User: The target is a family 25 glycosyl transferase from Hyphomicrobiales: MLDAVTTANADQNARANFALAVSILTIQPEGGPRRLHAEKQLQTIGLSGTFIQGFSKNDPQIMSEYTSVKNLLFSKRDLTLGEIAVYCGHRAIWRNFLESDAKHLLVMEDDFVVLDPRKFIEALADCLDKQSDWGMVKFFDYRPKRVRRRKQLNATEIVQYKYAASGAVCYLINRQTAENFLKRKRFFRAVDEDFSWGWELGLDVWSVTPNLMADGSETLGGSLLQDDRLAKKKQRNLPRSFWANLIQAYKLTRSLTS

The starting nanobody, numbered sequentially, is: QVQLQESGGGLVQAGGSLRLSCAASERNVPPAGMGWFRQAPGREREFLAQILWAIGYPYYAESVKDRTTISRDNAKNTVYLEMNNLNADDTGIYFCAAQLVGSSDDPNGKIYWGQGTQVTVSS

Here is the predicted structure of the unmutated complex.
Amino acid sequence: MLDAVTTANADQNARANFALAVSILTIQPEGGPRRLHAEKQLQTIGLSGTFIQGFSKNDPQIMSEYTSVKNLLFSKRDLTLGEIAVYCGHRAIWRNFLESDAKHLLVMEDDFVVLDPRKFIEALADCLDKQSDWGMVKFFDYRPKRVRRRKQLNATEIVQYKYAASGAVCYLINRQTAENFLKRKRFFRAVDEDFSWGWELGLDVWSVTPNLMADGSETLGGSLLQDDRLAKKKQRNLPRSFWANLIQAYKLTRSLTS
Amino acid sequence: QVQLQESGGGLVQAGGSLRLSCAASERNVPPAGMGWFRQAPGREREFLAQILWAIGYPYYAESVKDRTTISRDNAKNTVYLEMNNLNADDTGIYFCAAQLVGSSDDPNGKIYWGQGTQVTVSS
């Protein structure tokens, strides 16, 4: 018969993990082109990661984490089902991370492209060496913003913008940041937009600039979200847009005083 | 499939040191990372140290950080653990662990475990 130590080890080994967790968000099955792409990219940086199955935009469960009431109050347009599904995917990754013993989490979307493998590896090591100096580090921004602060982490410079730039393709977080993300029970903004509302979520967001990662969605079949976003823009109305512009002015003011 | 072979366990005096090694069997593809865990009877398996293989970056658990060193020999795919100032709480089975660099054999970043080596600290 198995002794109690052997049985306890088997049950508890499911939670044991390395200190750095690496998770790749995908909706494709094993062998799909985005999975194969991500595997190839990981090889260039000598990492291995766990593919986390995201949500179909048609999965009715994605609505349980979204609040259209707050979206109507605080945004110019509804989120698309794809945007809701992507956020749910990131939340699943954050929950899985917090259920493990890992200290840090590197998140990638399955269309990421490594621009400079050696520089990315150096930047990752520098961030981990200086882990108390940040809560979140982004390795891809769609567009840089005006810099508020700069910080040197050994050979790597990180910058903090007045508010975080959009893009959720590749980012590194600690456990406190993941906990802070999940304090919001229901989201109402796109995931990368929420990064720019750091005071609401207690986020300490930095970026490595220039980008060390890129968004490879065009080479992998294009953006699945673009057509839905264009349709949602047509839903605007003057009172909602006016209110959203007032909220944007408030965000800018709060970002400067935070 | 990778096989991991730990060595260097045994009986150690309190206040002494241990040096463990773990070799990954014949792989042309380097590991993505290797590390060490330990487990006392009736307890959860505990992370001790990890090294990111490509650049040799070490991680340590806070509880052992001040007395532990992880290192690697890149050519041999071998990881080493040195731990000083041992006490009775350090008694347990020490496991080597590895993740391989992305391959179709390990698409989800599965951790591969060694058989473990017993370390016993006596006073």
């Amino acid at each position: 018969m198995l002794d109690a130590v052997t049985t306890a080890n088997a049950d508890q080994n499911a939670r044991a993990n390395f200190a750095l967790a690496v998770s790749i968000l995908t909706i494709q099955p094993e062998g799909g082109p985005r999975r194969l792409h991500a595997e190839k990219q990981l090889q260039t940086i000598g990492l291995s990661g766990t593919f986390i199955q995201g949500f179909s935009k048609n999965d009715p469960q994605i609505m349980s984490e979204y609040t259209s009431v707050k979206n109507l109050l605080f945004s110019k347009r509804d989120l698309t089902l794809g945007e809701i599904a992507v956020y749910c995917g990131h939340r699943a990754i954050w929950r899985n991370f917090l259920e493990s013993d890992a200290k840090h989490l590197l998140v990638m979307e399955d269309d990421f492209v490594v621009l400079d493998p050696r520089k990315f590896i150096e930047a990752l090591a520098d961030c981990l060496d200086k882990q108390s100096d940040w809560g979140m580090v982004k390795f891809f921004d769609y567009r840089p913003k005006r810099v508020r602060r700069r910080k040197q982490l050994n050979a790597t410079e990180i910058v903090q913008y007045k508010y975080a730039a959009s893009g959720a393709v590749c980012y590194l977080i600690n456990r406190q940041t993941a906990e802070n993300f999940l304090k919001r029970k229901r989201f109402f903004r796109a995931v990368d937009e929420d990064f720019s509302w750091g005071w609401e979520l207690g986020l300490d967001v930095w970026s490595v600039t220039p980008n060390l990662m890129a968004d490879g969605s065009e080479t992998l079949g294009g953006s699945l979200l673009q057509d839905d976003r264009l349709a949602k823009k047509k839903q605007r109305n003057l009172p909602r847009s006016f209110w959203a512009n007032l909220i944007q002015a408030y965000k800018l003011t709060r970002s400067l005083t935070s | 499939q990778v096989q991991l072979q730990e060595s260097g366990g045994g009986l150690v005096q309190a206040g002494g040191s241990l040096r463990l090694s773990c070799a990954a069997s014949e792989r042309n593809v380097p590991p993505a990372g290797m590390g060490w865990f330990r487990q006392a009877p009736g307890r959860e398996r505990e992370f001790l140290a990890q090294i990111l293989w490509a650049i040799g970056y070490p991680y340590y658990a806070e509880s052992v950080k001040d007395r532990t060193t992880i290192s690697r020999d890149n050519a041999k795919n071998t990881v080493y653990l040195e731990m000083n100032n041992l006490n009775a709480d350090d008694t347990g089975i020490y496991f080597c662990a590895a993740q391989l660099v992305g391959s179709s054999d390990d698409p989800n970043g599965k951790i591969y475990w060694g058989q473990g080596t017993q370390v016993t600290v006596s006073s």

Expert: All structures and binding outcomes here come from a model rather than from measurement.

User: Binder Tyr59, in CDR2, rests on target Ala19 and Leu128 and hydrogen-bonds to His104. Does Tyr59 to Leu tend to improve or spoil binding?

Expert: It is predicted to spoil it badly, so the starting design remains the reference. The model cannot place this mutant reliably. Leucine probably cannot replace the ring's packing and the hydroxyl's bond.

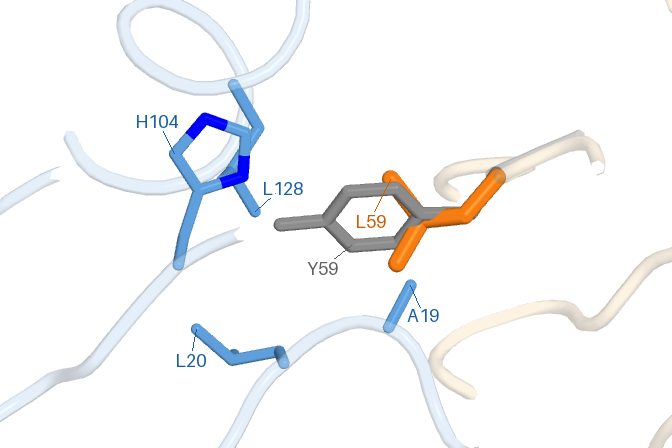
Tyr59 to Leu near target Ala19, His104 and Leu128, with the old side chain gray, the new one orange and target residues blue. These views use one predicted model apiece and draw its polar contacts as dashes; some don't hold up in repeat predictions, and the text doesn't count them.

User: Binder Gly35 (CDR1) grazes target Phe18, Ala54 (CDR2) grazes Ile45, and the Leu100 backbone (CDR3) bonds to Ser48. Evaluate Gly35 to Glu, Ala54 to Thr and Leu100 to Trp together.

Expert: The mutant is predicted to fall far below the reference. It docks differently: Thr54 meets target Gly46 and Leu47, while Glu35 and Trp100 find no lasting contact. No single substitution can be blamed.

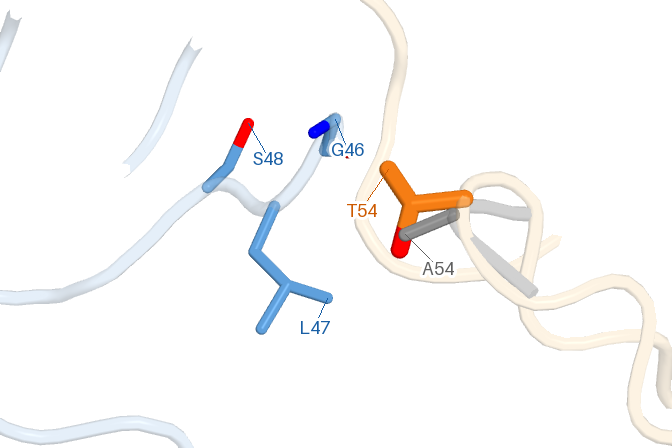
Ala54 to Thr beside target Gly46, Leu47 and Ser48.

User: Does Leu100 to Pro, at that backbone contact with target Ser48, strengthen or weaken the complex?

Expert: It greatly strengthens the modelled complex and becomes the reference. The Ser48 bond survives, and the backbones of binder Gly102 and Ser103 gain bonds to target Gly49 and Glu39, although some contacts elsewhere disappear. The benefit probably lies in how the loop settles.

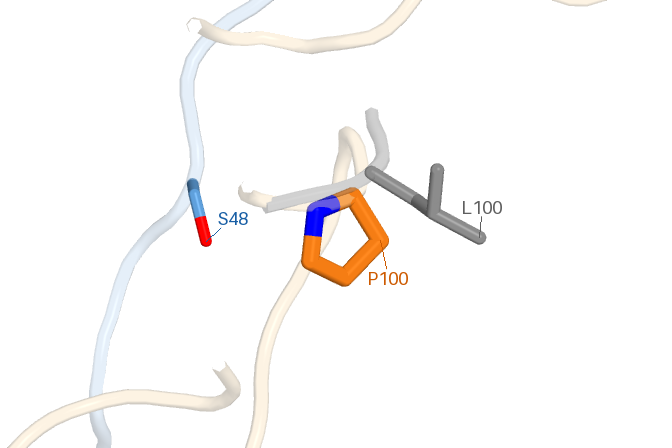
Leu100 to Pro beside target Ser48.

User: Binder Tyr57, in CDR2, lies against target Leu128 and Asp129 and hydrogen-bonds to their backbone. Rate Tyr57 to Ile as positive, negative or null for affinity.

Expert: Strongly negative, by prediction. Ile57 sits against target Ile121 and Ala125 instead, and the binder shifts. A shorter side chain without a hydroxyl apparently cannot hold the end of this helix.

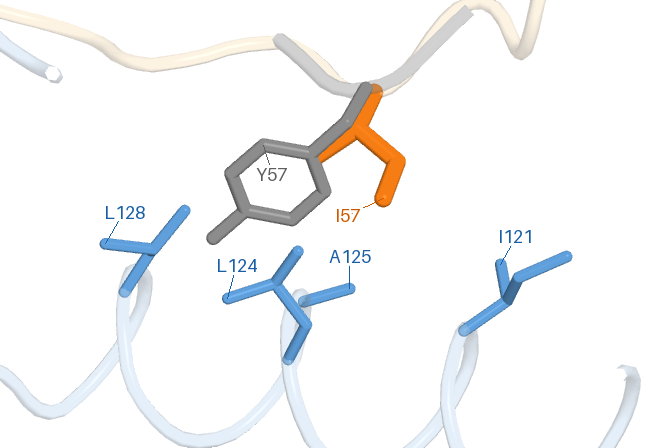
Tyr57 to Ile near target Ile121, Ala125 and Leu128.

User: Binder Ser104, in CDR3, pairs backbone to backbone with target Gly49 and Phe51. Does Ser104 to Asp help or hurt?

Expert: It is expected to hurt a great deal. The pairing disappears, Asp104 only brushes target Ile52, Gln53 and Asn96, and binder Ser103 and Pro107 lose hydrogen bonds. A carboxylate may be hard to accommodate so close to the target's strand.

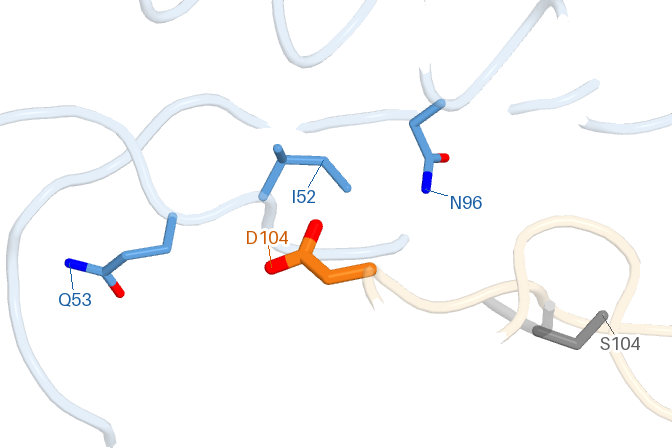
Ser104 to Asp near target Ile52, Gln53 and Asn96.

User: Binder Asn108, in CDR3, lightly touches target Ala14, Asn17 and Thr50. How does Asn108 to Asp compare with the reference?

Expert: It probably matches it in the predictions, and the reference stays. Asp108 still skims target Ala14 and Asn17. So peripheral a side chain seems able to carry a charge.

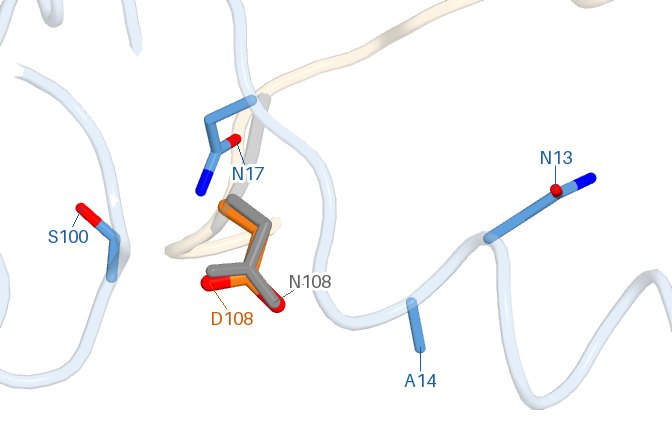
Asn108 to Asp near target Ala14 and Asn17.

User: Binder Ser103, in CDR3, contacts target Phe51 and bonds to Glu39 through both side chain and backbone. Does Ser103 to Gly strengthen or weaken the complex?

Expert: It strengthens the predicted complex and is carried forward. Only the backbone bond to target Glu39 remains, so the contacts do not explain the gain. Glycine may let the loop bend more comfortably.

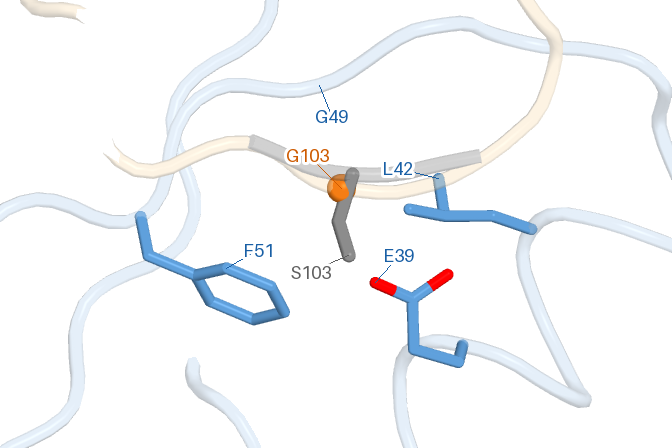
Ser103 to Gly beside target Glu39 and Phe51.

User: Binder Gly33, in CDR1, just reaches target Phe18. How would you rate Gly33 to Thr for affinity?

Expert: Null, most likely, as computed, so it is not kept. Thr33 presses on target Phe18, but binder Tyr59 and Tyr60 lose contact with target Lys103. Gains and losses may cancel.

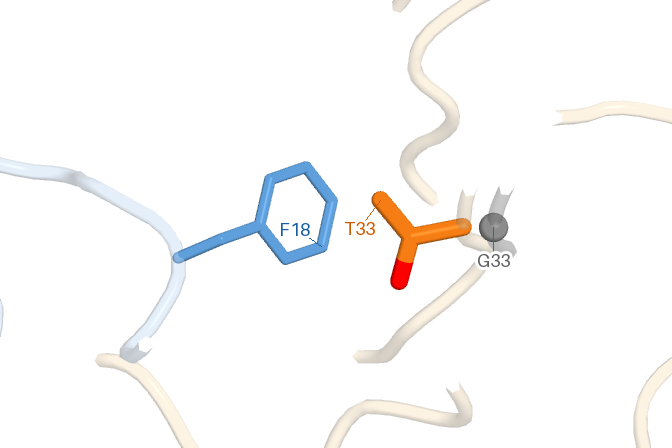
Gly33 to Thr beside target Phe18.

User: Returning to binder Ser104 and its pairing with target Gly49 and Phe51, does Ser104 to Thr improve or spoil binding?

Expert: The model suggests neither, and serine stays. Thr104 preserves the pairing and adds contact with target Thr50, while binder Gly109 loses its bond there. Unlike aspartate, a small neutral side chain seems compatible with the strand.

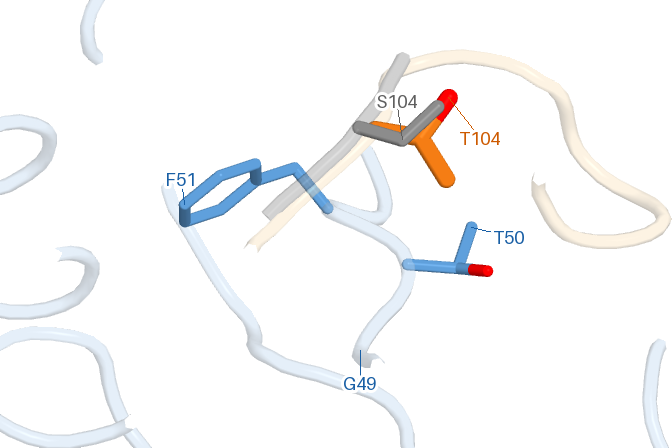
Ser104 to Thr along target Gly49, Thr50 and Phe51.

User: The backbone of binder Gly109, in CDR3, bonds to target Thr50. Evaluate Gly109 to Tyr against the reference.

Expert: It is predicted to underperform. Tyr109 lies on target Gly49 and bonds to Thr50, but binder Ser104 loses its backbone-to-backbone bond with target Phe51. The bulky ring may disturb the loop's fit.

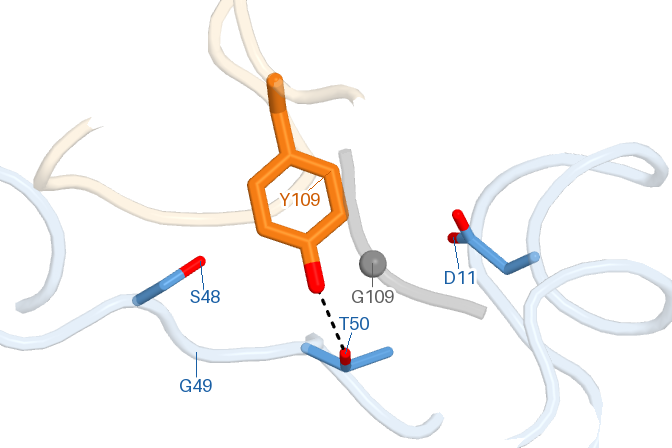
Gly109 to Tyr near target Gly49 and Thr50.

User: Binder Gly33 grazes target Phe18, Ala54 now touches Ile121, and the Pro100 backbone bonds to Ser48. Do Gly33 to Thr, Ala54 to Leu and Pro100 to Lys together strengthen or weaken the complex?

Expert: They strengthen it in the model, and all three enter the reference. Thr33 meets target Phe18, Leu54 makes a hydrophobic contact with Ile45, and Lys100 keeps the Ser48 bond, which evidently does not require proline. Thr33 alone changed little, so the gain presumably involves the others, but their shares cannot be separated.

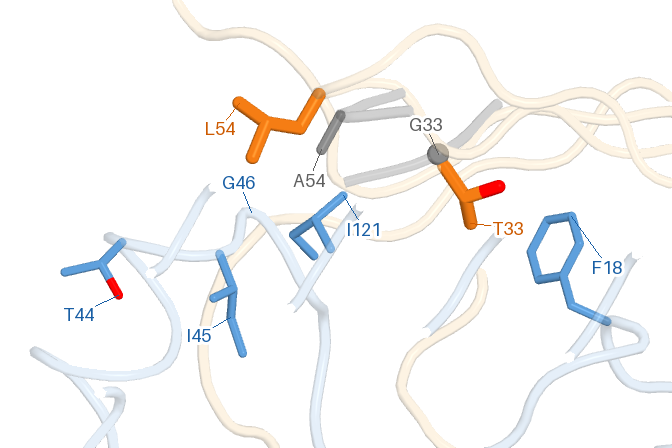
Ala54 to Leu and Gly33 to Thr near target Ile45, Ile121 and Phe18.

User: Binder Gly102, in CDR3, pairs with the backbone of target Leu47 and Gly49. Is Gly102 to Asn positive, negative or null for affinity?

Expert: Most likely null in the predictions, so glycine stays. Asn102 nestles against target Glu39 and Leu42 and bonds to Gln43 and Gly49, but binder Gly103 and Ser104 lose their backbone bonds. One set of contacts seems to replace another.

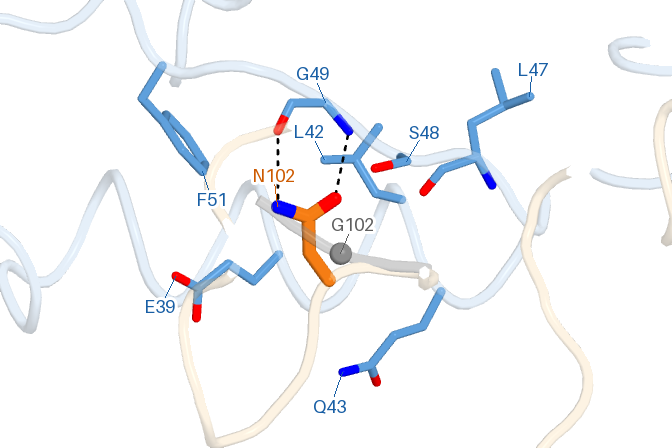
Gly102 to Asn among target Glu39, Leu42, Gln43 and Gly49.

User: Binder Gly35 grazes target Phe18, Gly103 bonds to Glu39, and Ser104 pairs with Gly49 and Phe51. Do Gly35 to Ala, Gly103 to Pro and Ser104 to Gly together improve or spoil binding?

Expert: They are expected to spoil it severely. Ala35 reaches target Phe18 and Gly104 keeps the pairing, while Pro103 trades the Glu39 bond for packing against Ile24, Glu39, Leu42 and Phe51. Proline is rigid and lacks a backbone NH, making it a plausible suspect, but this mutant does not isolate it.

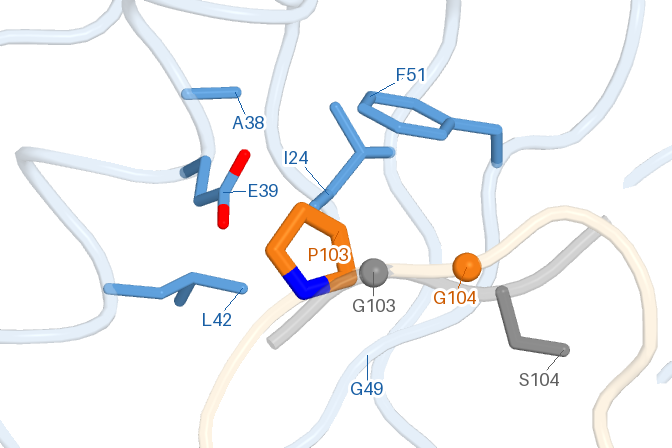
Gly103 to Pro and Ser104 to Gly near target Glu39, Leu42, Gly49 and Phe51.

User: Binder Ala32, in CDR1, sits against target Leu47 and Ser48. How does Ala32 to Arg compare with the reference?

Expert: It is predicted to fall far short. Arg32 bonds to the backbone of target Leu20 and Ser48, but the binder shifts and its framework loses contacts with target Asn13 and Asn17. Arginine is probably too large for this spot.

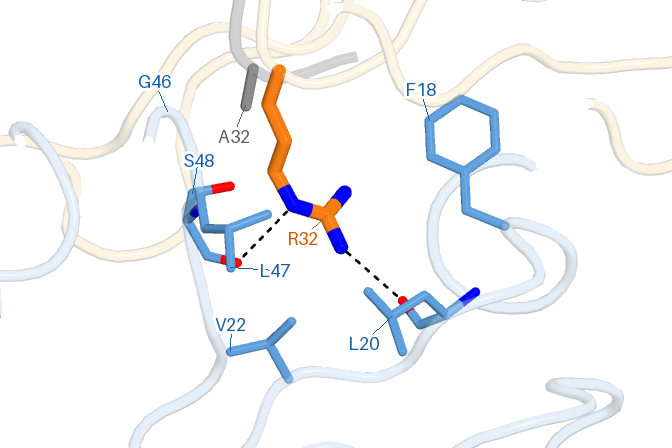
Ala32 to Arg near target Leu20, Leu47 and Ser48.

User: Which design is best overall, and what does this target want?

Expert: The best carries Gly33 to Thr, Ala54 to Leu, Leu100 to Lys and Ser103 to Gly. It has a confidently modelled interface and is predicted to bind far better than the start: QVQLQESGGGLVQAGGSLRLSCAASERNVPPATMGWFRQAPGREREFLAQILWLIGYPYYAESVKDRTTISRDNAKNTVYLEMNNLNADDTGIYFCAAQKVGGSDDPNGKIYWGQGTQVTVSS

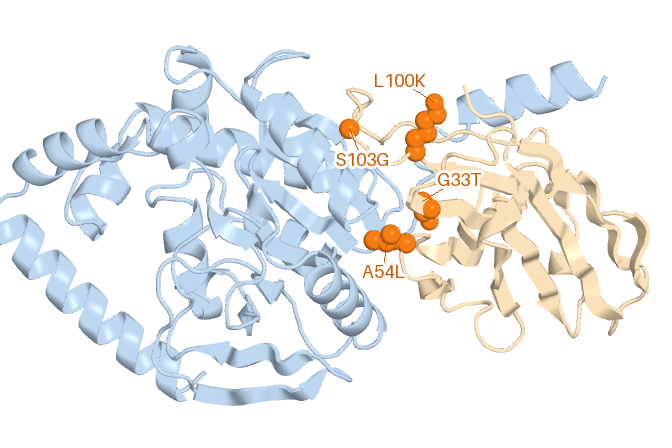
The final complex, with the target pale blue, the binder pale orange and the changed side chains as orange spheres.

The predictions favor a CDR3 that grips target Glu39 and the stretch from Leu47 to Phe51 largely through its backbone. Binder position 100 accepts proline or lysine, 102 glycine or asparagine, and 104 serine or threonine, while 103 prefers glycine to serine.

In CDR2, they favor tyrosines at 57 and 59, which combine packing and hydrogen bonding around target Leu128. Binder Leu54 against target Ile45 belongs to the best design, though its own contribution is unresolved. Target Phe18 is surrounded by binder Thr33, Phe37, Phe47 and Ile111, among others.

They argue against aliphatic replacements for those tyrosines, aspartate at 104, and bulky side chains at 32 or 109. Extra contacts at one position tend to earn nothing when they cost the loop its backbone bonds or move the binder.